Engineer: The target is 50S ribosomal protein L29 from Bacillaceae, with this sequence: MKHNLSLMEQNTLSRLRREEQSLQLQLDSLGRRLHFLRRIKQTYSDRHTHDHYQKKMGDVLREMQHLHRKLMMNRSKQEAISGAEPVKEEA

The starting design is a 64-residue minibinder: MEEEEEEERGRGRRRRSLEELLEEYLASVAEVERARRSGNKEAAAEAEKRMSKALKEIYELFFS

Folding the sequences together gives this model.
């Protein structure tokens, strides 16, 4: 059976897929940055450097959480458009 | 269910560090990308659940 997606739904789905890809790339980049900042913080033991990079890591992690929530909402919207199976339809 | 019980047993042995959780997070992100490129929706969904769980644990560990 083929899908009953309207042209408007197809257009919206296409936009959501592009946004999803962009979000995943940003999350990957932020995760690598967080890893890098942690390694710097571990390498230097003085208190000023530790506090400085701890704060930077916190900012990165907040951004990651924000983008992650956007990604989850994006996936939910795609599931609602492309089919009625996302949650629990079997039973 | 079995996974949850095994995870609890494993936790009693050694707690995961932020670095280990970050490695799991990054591996999960790569797995989602790989699964989606190959059209494996089920693998992508599973990897996404691991990604979400790891990030949540990282956040709680860092800010708690």

Analyst: All the structures and outcomes here are predictions from a model, untested by experiment.

Engineer: The first candidate changes the binder's glutamate 48 to aspartate and phenylalanine 62 to isoleucine, both in helix 3. How does it fare?

Analyst: The calculation strongly disfavors it. In the starting design, Glu48 lies against the target's Met72 and forms a salt bridge with its Arg75, while Phe62 covers target Gln54, Met57, Gly58 and Leu61. The variant has no reliable bound position. Both new side chains have less reach, and either could be responsible.

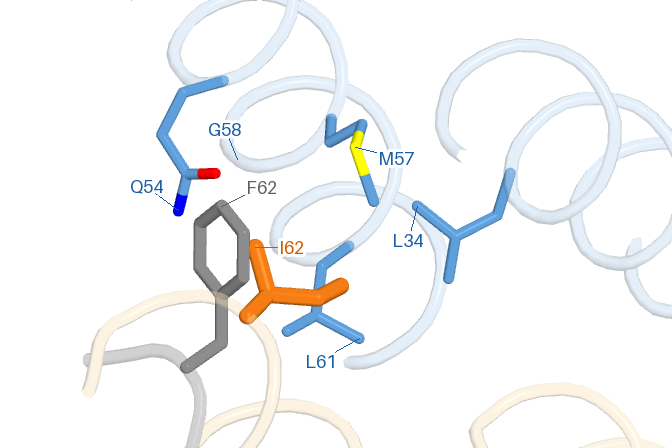
Phenylalanine 62 to isoleucine, with the old side chain gray, the new one orange, and target Leu34, Gln54, Met57, Gly58 and Leu61 blue. Each close-up shows one of several predicted models, with close polar atoms joined by dashes; only those that persist from model to model count as bonds in the text.

Engineer: What about leucine 18 to aspartate, in helix 2?

Analyst: It is predicted to bind far more weakly. Leu18 rests against the target's Arg38, and with aspartate the model cannot place the binder with confidence. An acid might seem a natural partner for arginine, but this position probably needs nonpolar packing more than charge.

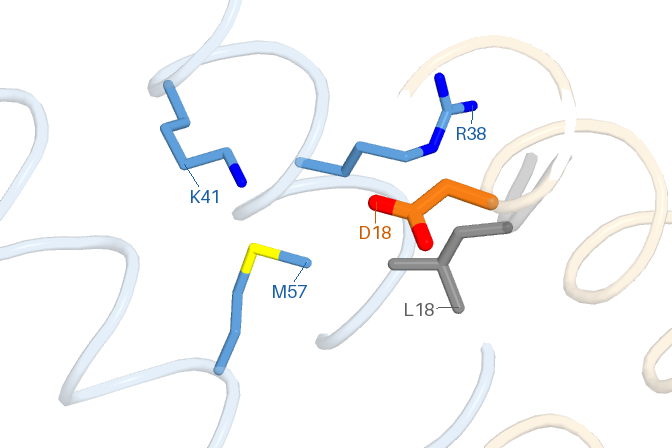
Leucine 18 to aspartate, beside target Arg38, Lys41 and Met57.

Engineer: And tyrosine 25 to leucine in helix 2, with phenylalanine 62 to serine?

Analyst: The modelled interface deteriorates sharply. The binder gives up one ring against target Met64 and another against the patch around target Met57 and Leu61, and no dependable complex emerges. Lost hydrophobic surface is a plausible cause, though the two substitutions cannot be separated.

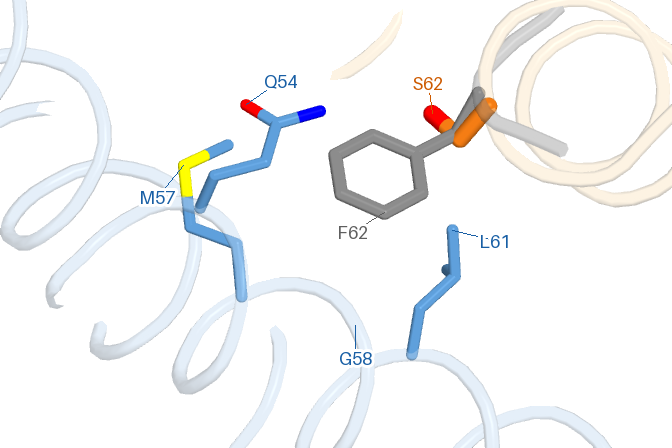
Phenylalanine 62 to serine, overlaid on the earlier design's pose, with target Gln54, Met57, Gly58 and Leu61.

Engineer: What does leucine 22 to alanine do in helix 2?

Analyst: Predicted binding becomes much weaker. Leu22 sits against the target's Leu34 and His35, and the alanine variant has no trustworthy placement. A lone methyl group is presumably too small to fill that space.

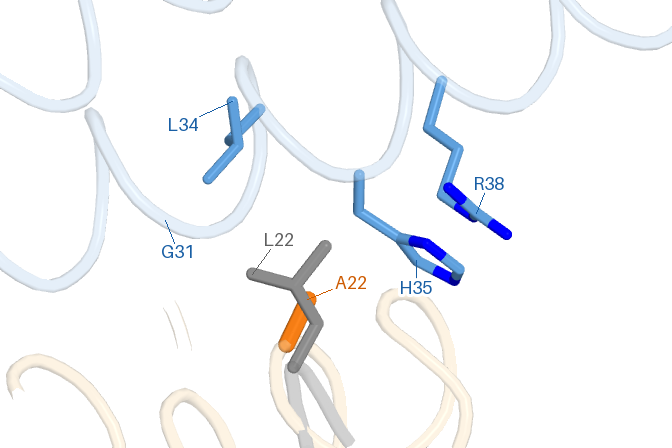
Leucine 22 to alanine, overlaid on the earlier design's pose, with target Gly31, Leu34, His35 and Arg38.

Engineer: Suppose the candidate takes leucine 26 to tyrosine in helix 2 and glutamate 48 to proline.

Analyst: That pair is disfavored by the calculation. Leu26 touches target Gly31. Tyrosine keeps that contact, adds target Asp28, and hydrogen bonds to the target backbone at Leu27, Asp28, Gly31 and Arg32. Pro48, however, only grazes target Met72 and Arg75, and the salt bridge is gone. Elsewhere, binder Leu18 gains target Leu34, while binder Tyr25 leaves target Met64. The losses, perhaps with proline's tendency to disturb a helix, seem to outweigh the gains.

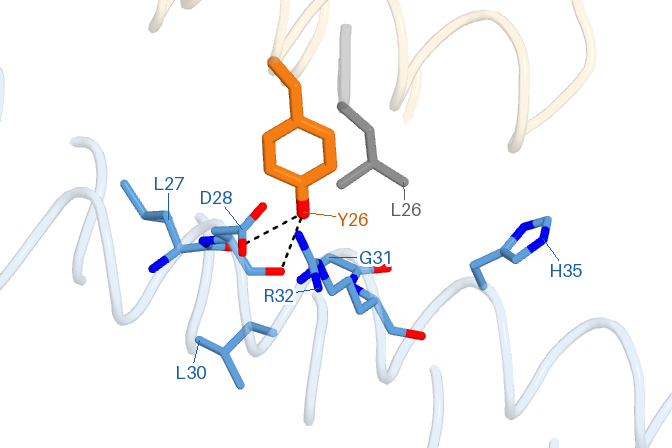
Leucine 26 to tyrosine, among target Leu27, Asp28, Leu30, Gly31, Arg32 and His35.

Engineer: How about arginine 36 to aspartate, further along helix 2?

Analyst: It is heavily disfavored in the calculation. Arg36 forms a salt bridge with target Glu20 but also lies near the like charge of target Arg75. Reversing the charge could ease that repulsion, yet it leaves the binding geometry uncertain. The pairing with Glu20 probably matters more, and aspartate would repel that residue.

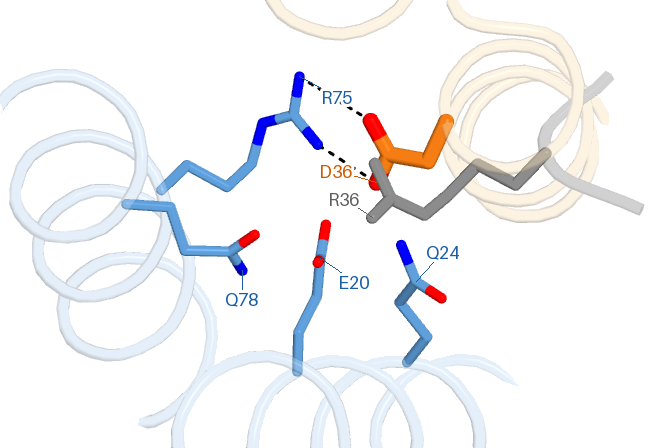
Arginine 36 to aspartate, near target Glu20, Gln24, Arg75 and Gln78.

Engineer: What comes of glutamate 19 to aspartate with arginine 36 to alanine, both in helix 2?

Analyst: This candidate is predicted to bind more weakly. Glu19 lies against target His35 and Arg38, whereas Asp19 leaves His35 and adds a salt bridge to Arg38. Ala36 makes no lasting contact, so the bridge to target Glu20 disappears. The new charge pair apparently does not make up for what is lost.

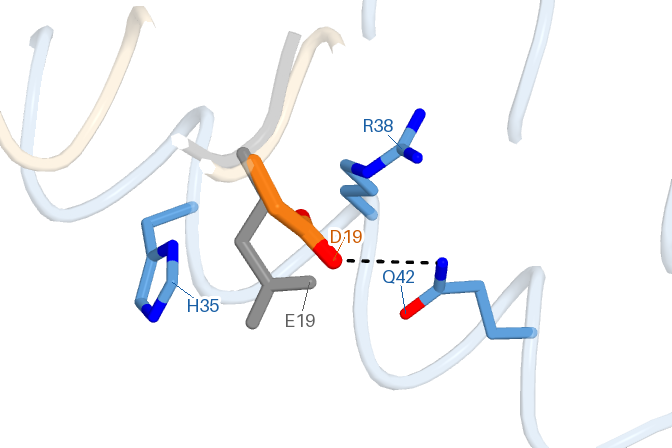
Glutamate 19 to aspartate, with target His35, Arg38 and Gln42.

Engineer: And phenylalanine 63 to aspartate, near the end of helix 3?

Analyst: The modelled interface deteriorates badly. Phe63 lies over the target's Gly58 and Leu61, and the variant finds no convincing way to dock. Glycine leaves an open patch on a helix that a broad ring can cover, and a small charged group is likely a poor match for it.

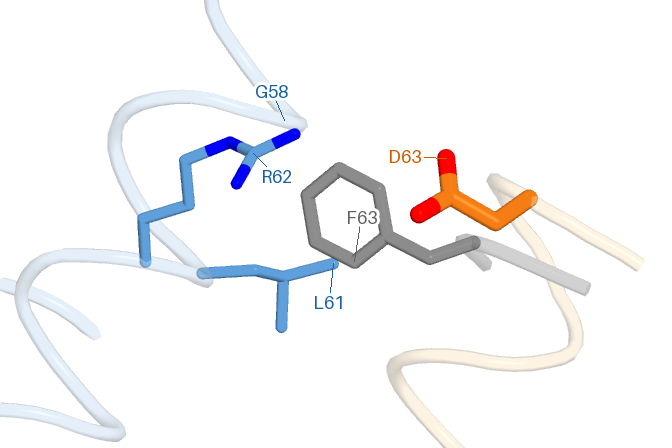
Phenylalanine 63 to aspartate, beside target Gly58, Leu61 and Arg62.

Engineer: What if leucine 22 to alanine comes with tyrosine 25 to histidine?

Analyst: Much weaker binding is predicted. The original side chains meet target Leu34, His35 and Met64, while the variant's placement is too uncertain to assign contacts. Alanine at 22 is already very costly alone, so this says little about histidine at 25, except that it brings no rescue.

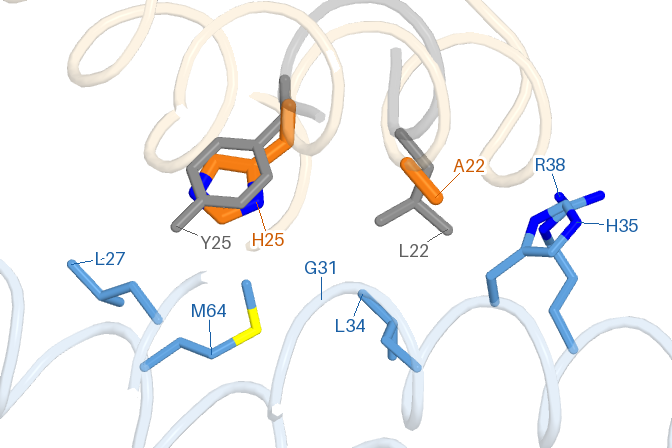
Tyrosine 25 to histidine and leucine 22 to alanine, with target Leu27, Gly31, Leu34, His35, Arg38 and Met64.

Engineer: How does leucine 26 to alanine fare?

Analyst: The calculation disfavors it by a wide margin. Leu26 covers target Gly31, and with alanine no reliable complex appears. Since glycine has no side chain to offer, the binder probably has to supply the bulk that closes the gap between the helices.

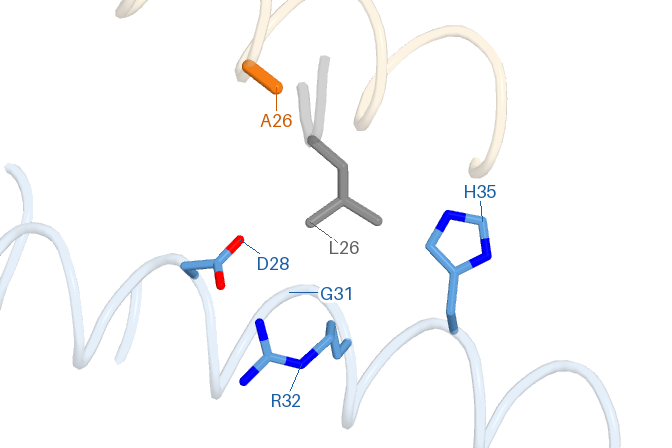
Leucine 26 to alanine, near target Asp28, Gly31, Arg32 and His35.

Engineer: What about valine 32 to tyrosine, in helix 2?

Analyst: It is expected to bind far more weakly. Val32 only brushes target Gln24, yet tyrosine leaves the model unsure where the binder sits. That faint contact does not explain so large an effect, though the ring may crowd its surroundings.

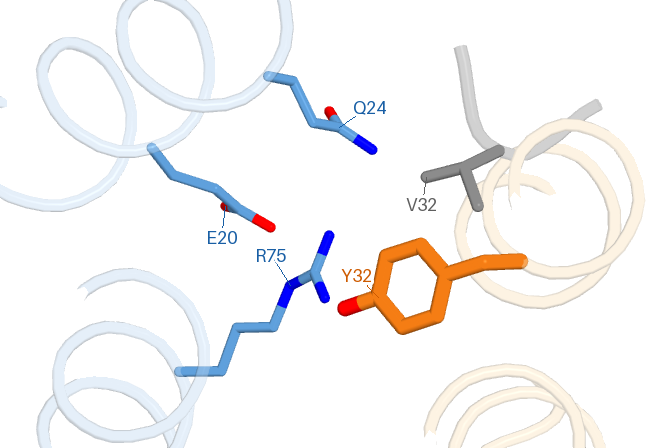
Valine 32 to tyrosine, with target Glu20, Gln24 and Arg75.

Engineer: And phenylalanine 63 to leucine?

Analyst: The modelled interface deteriorates. Leucine does not hold the ring's contacts with target Gly58 and Leu61, and a new hydrogen bond from binder Glu19 to target His35 does not compensate. Being hydrophobic seems insufficient here without the ring's reach and flat face.

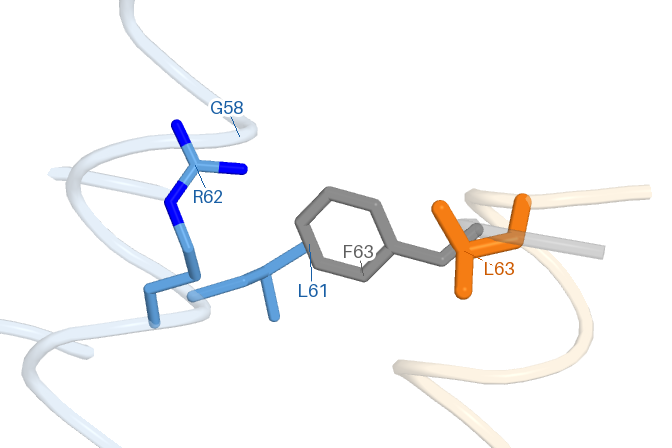
Phenylalanine 63 to leucine, beside target Gly58, Leu61 and Arg62.

Engineer: What does glutamate 19 to aspartate do on its own?

Analyst: It is predicted to bind more tightly, and it becomes the working design. The shorter acid gives up target His35 but stays against target Arg38, forming a salt bridge there and a hydrogen bond to target Gln42. Binder Met51 also gains contact with target Leu27. Aspartate seems to position its charge better. This also points to arginine 36 to alanine as the harmful half of the earlier pair.

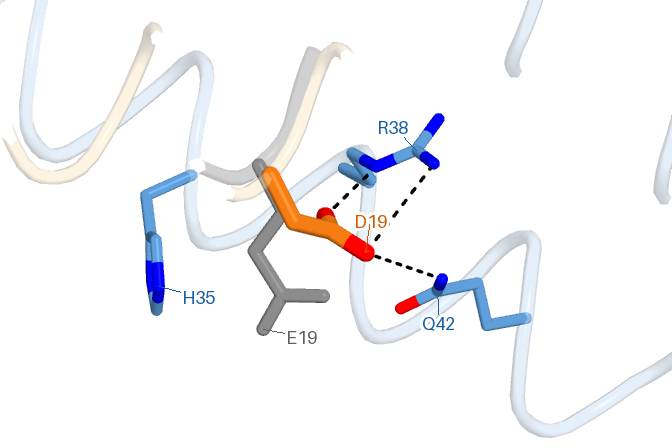
Glutamate 19 to aspartate, near target His35, Arg38 and Gln42.

Engineer: With Asp19 in place, what about phenylalanine 62 to leucine and phenylalanine 63 to aspartate?

Analyst: The calculation strongly disfavors them. In the working design, the two rings span the target helix from Gln54 to Arg62, and without them no credible bound arrangement emerges. Aspartate at 63 is very damaging alone in the starting design, so it could account for this result.

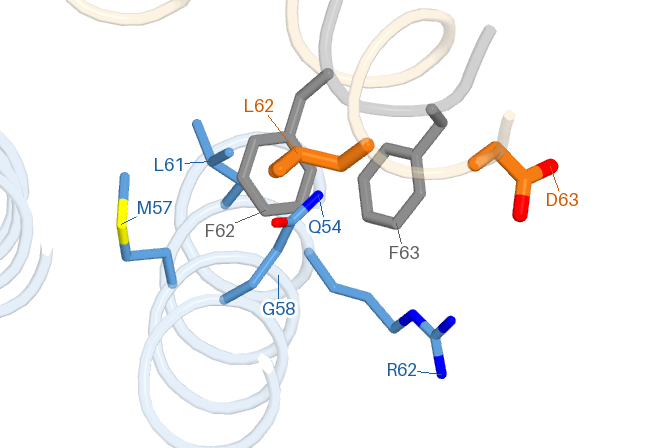
Phenylalanine 62 to leucine and phenylalanine 63 to aspartate, with target Gln54, Met57, Gly58, Leu61 and Arg62.

Engineer: And isoleucine 58 to leucine with phenylalanine 63 to isoleucine, both in helix 3?

Analyst: Predicted binding is far weaker. Binder Ile58 and Phe63 both press on target Leu61, and the ring also meets target Gly58 and Arg62. The variant cannot be placed reliably although both substitutions stay hydrophobic. That suggests shape matters, without showing which change costs more.

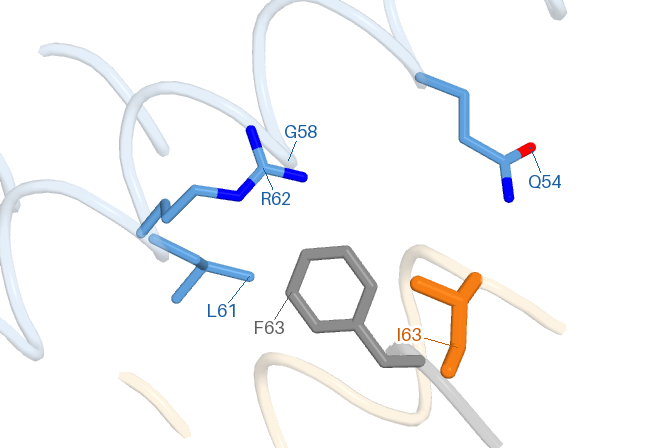
Phenylalanine 63 to isoleucine, with target Gln54, Gly58, Leu61 and Arg62.

Engineer: What happens with valine 32 to arginine?

Analyst: The modelled interface gets worse. Where valine hardly reaches target Gln24, arginine lies against it and forms a salt bridge with target Asp28. But binder Arg36 loses its bridge to target Glu20, along with its closeness to target Arg75, and binder Met51 leaves target Leu27. As with tyrosine, a larger side chain here may disturb the surrounding fit.

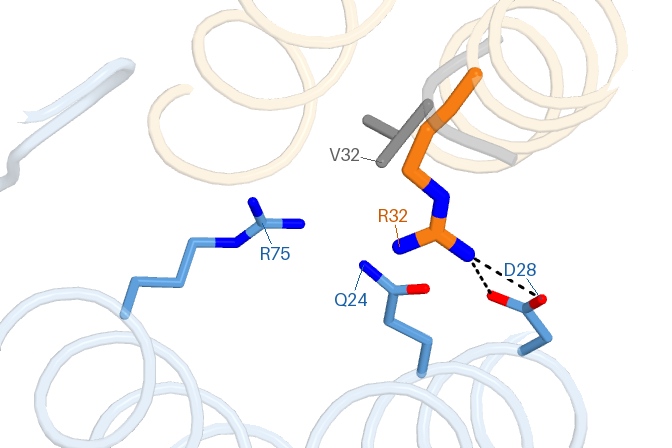
Valine 32 to arginine, near target Gln24, Asp28 and Arg75.

Engineer: How about leucine 18 to methionine, together with lysine 49 to arginine in helix 3?

Analyst: The calculation favors this candidate, so both substitutions join Asp19 in the working design. Met18 rests on target Arg38 as leucine does. Lys49 has no stable target contact, and Arg49 only skims target Glu89. Binder Asp19 loses its hydrogen bond to target Gln42. These contacts do not explain the gain, and neither substitution can be credited alone.

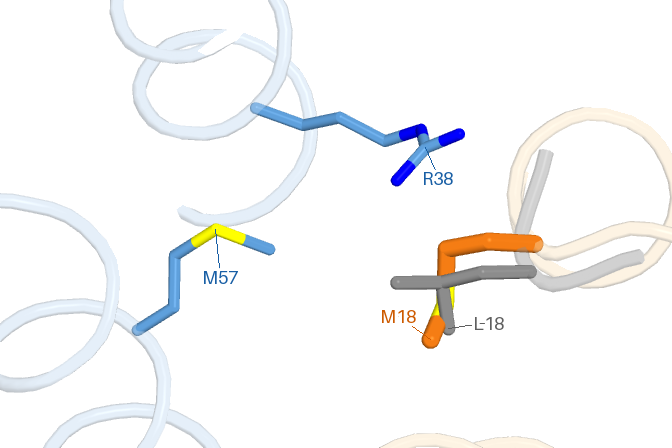
Leucine 18 to methionine, beside target Arg38 and Met57.

Engineer: What does valine 29 to alanine do in helix 2?

Analyst: It is predicted to bind much more weakly. Val29 sits against target Asp28, while alanine keeps no steady hold on the target. Valine's branched side chain probably fills a space between the helices that a methyl group leaves open.

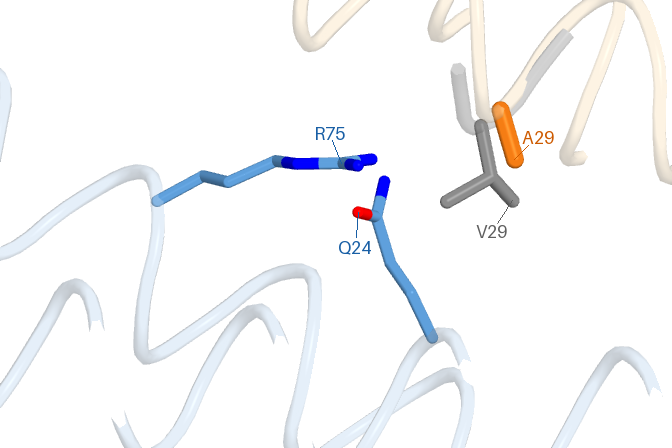
Valine 29 to alanine, with the old binder overlaid on the new pose, near target Gln24 and Arg75.

Engineer: And glutamate 48 to leucine with phenylalanine 62 to leucine?

Analyst: The pair is disfavored by the calculation. Leu48 meets target Leu71 in place of Met72 and Arg75, giving up the salt bridge. Leu62 keeps target Met57 and Leu61 and makes a backbone hydrogen bond with target Gln54, but covers less of that helix. Elsewhere, binder Tyr25 gains target Leu27, and binder Met51 moves from that residue to target His68. Binder Ser52 trades its hydrogen bond with His68 for simple packing, and binder Phe63 loses target Leu61. Either substitution could be behind the poorer fit.

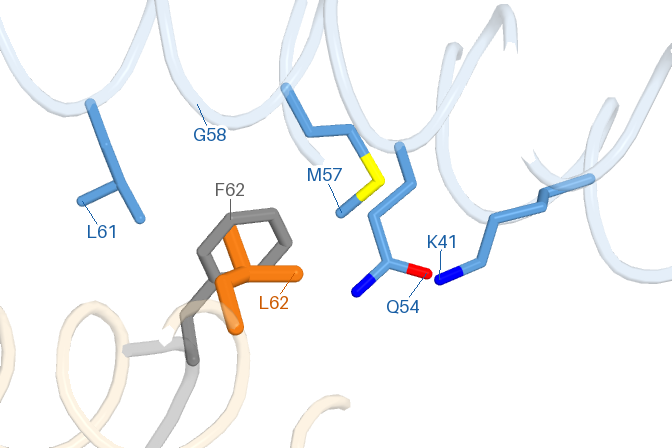
Phenylalanine 62 to leucine, with target Lys41, Gln54, Met57, Gly58 and Leu61.

Engineer: Which design comes out best overall?

Analyst: The working design carrying glutamate 19 to aspartate, leucine 18 to methionine and lysine 49 to arginine is predicted to bind far more tightly than the start, and its modelled interface is a confident one. Its sequence is: MEEEEEEERGRGRRRRSMDELLEEYLASVAEVERARRSGNKEAAAEAERRMSKALKEIYELFFS

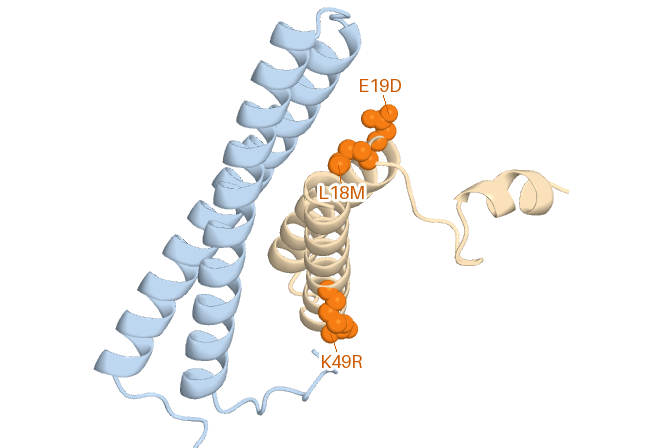
The whole final complex, with the target pale blue, the binder pale orange, and the side chains that differ from the start as orange spheres.

Engineer: So what does this target want from a binder?

Analyst: The predictions favor close nonpolar packing from two helices, supported by salt bridges. On binder helix 2, that means Leu22 against target Leu34 and His35, Leu26 over target Gly31, and Val29 against target Asp28. On helix 3, they favor the rings of Phe62 and Phe63 around target Gly58 and Leu61. The evidence is direct for Phe63. It is less so for Phe62, and for binder Tyr25 and Ile58, which change only alongside other residues.

For charge, the predictions favor Asp19 opposite target Arg38, with a nonpolar methionine or leucine at binder position 18, and Arg36 opposite target Glu20. Glu48 opposite target Arg75 also looks worth keeping, though it is never changed alone.

They argue against trimming binder positions 22, 26 or 29 to alanine, putting aspartate at 18, 36 or 63, replacing the ring at 63 with an aliphatic side chain, and enlarging Val32. New contacts tend not to pay in these models when they come at the cost of an existing salt bridge.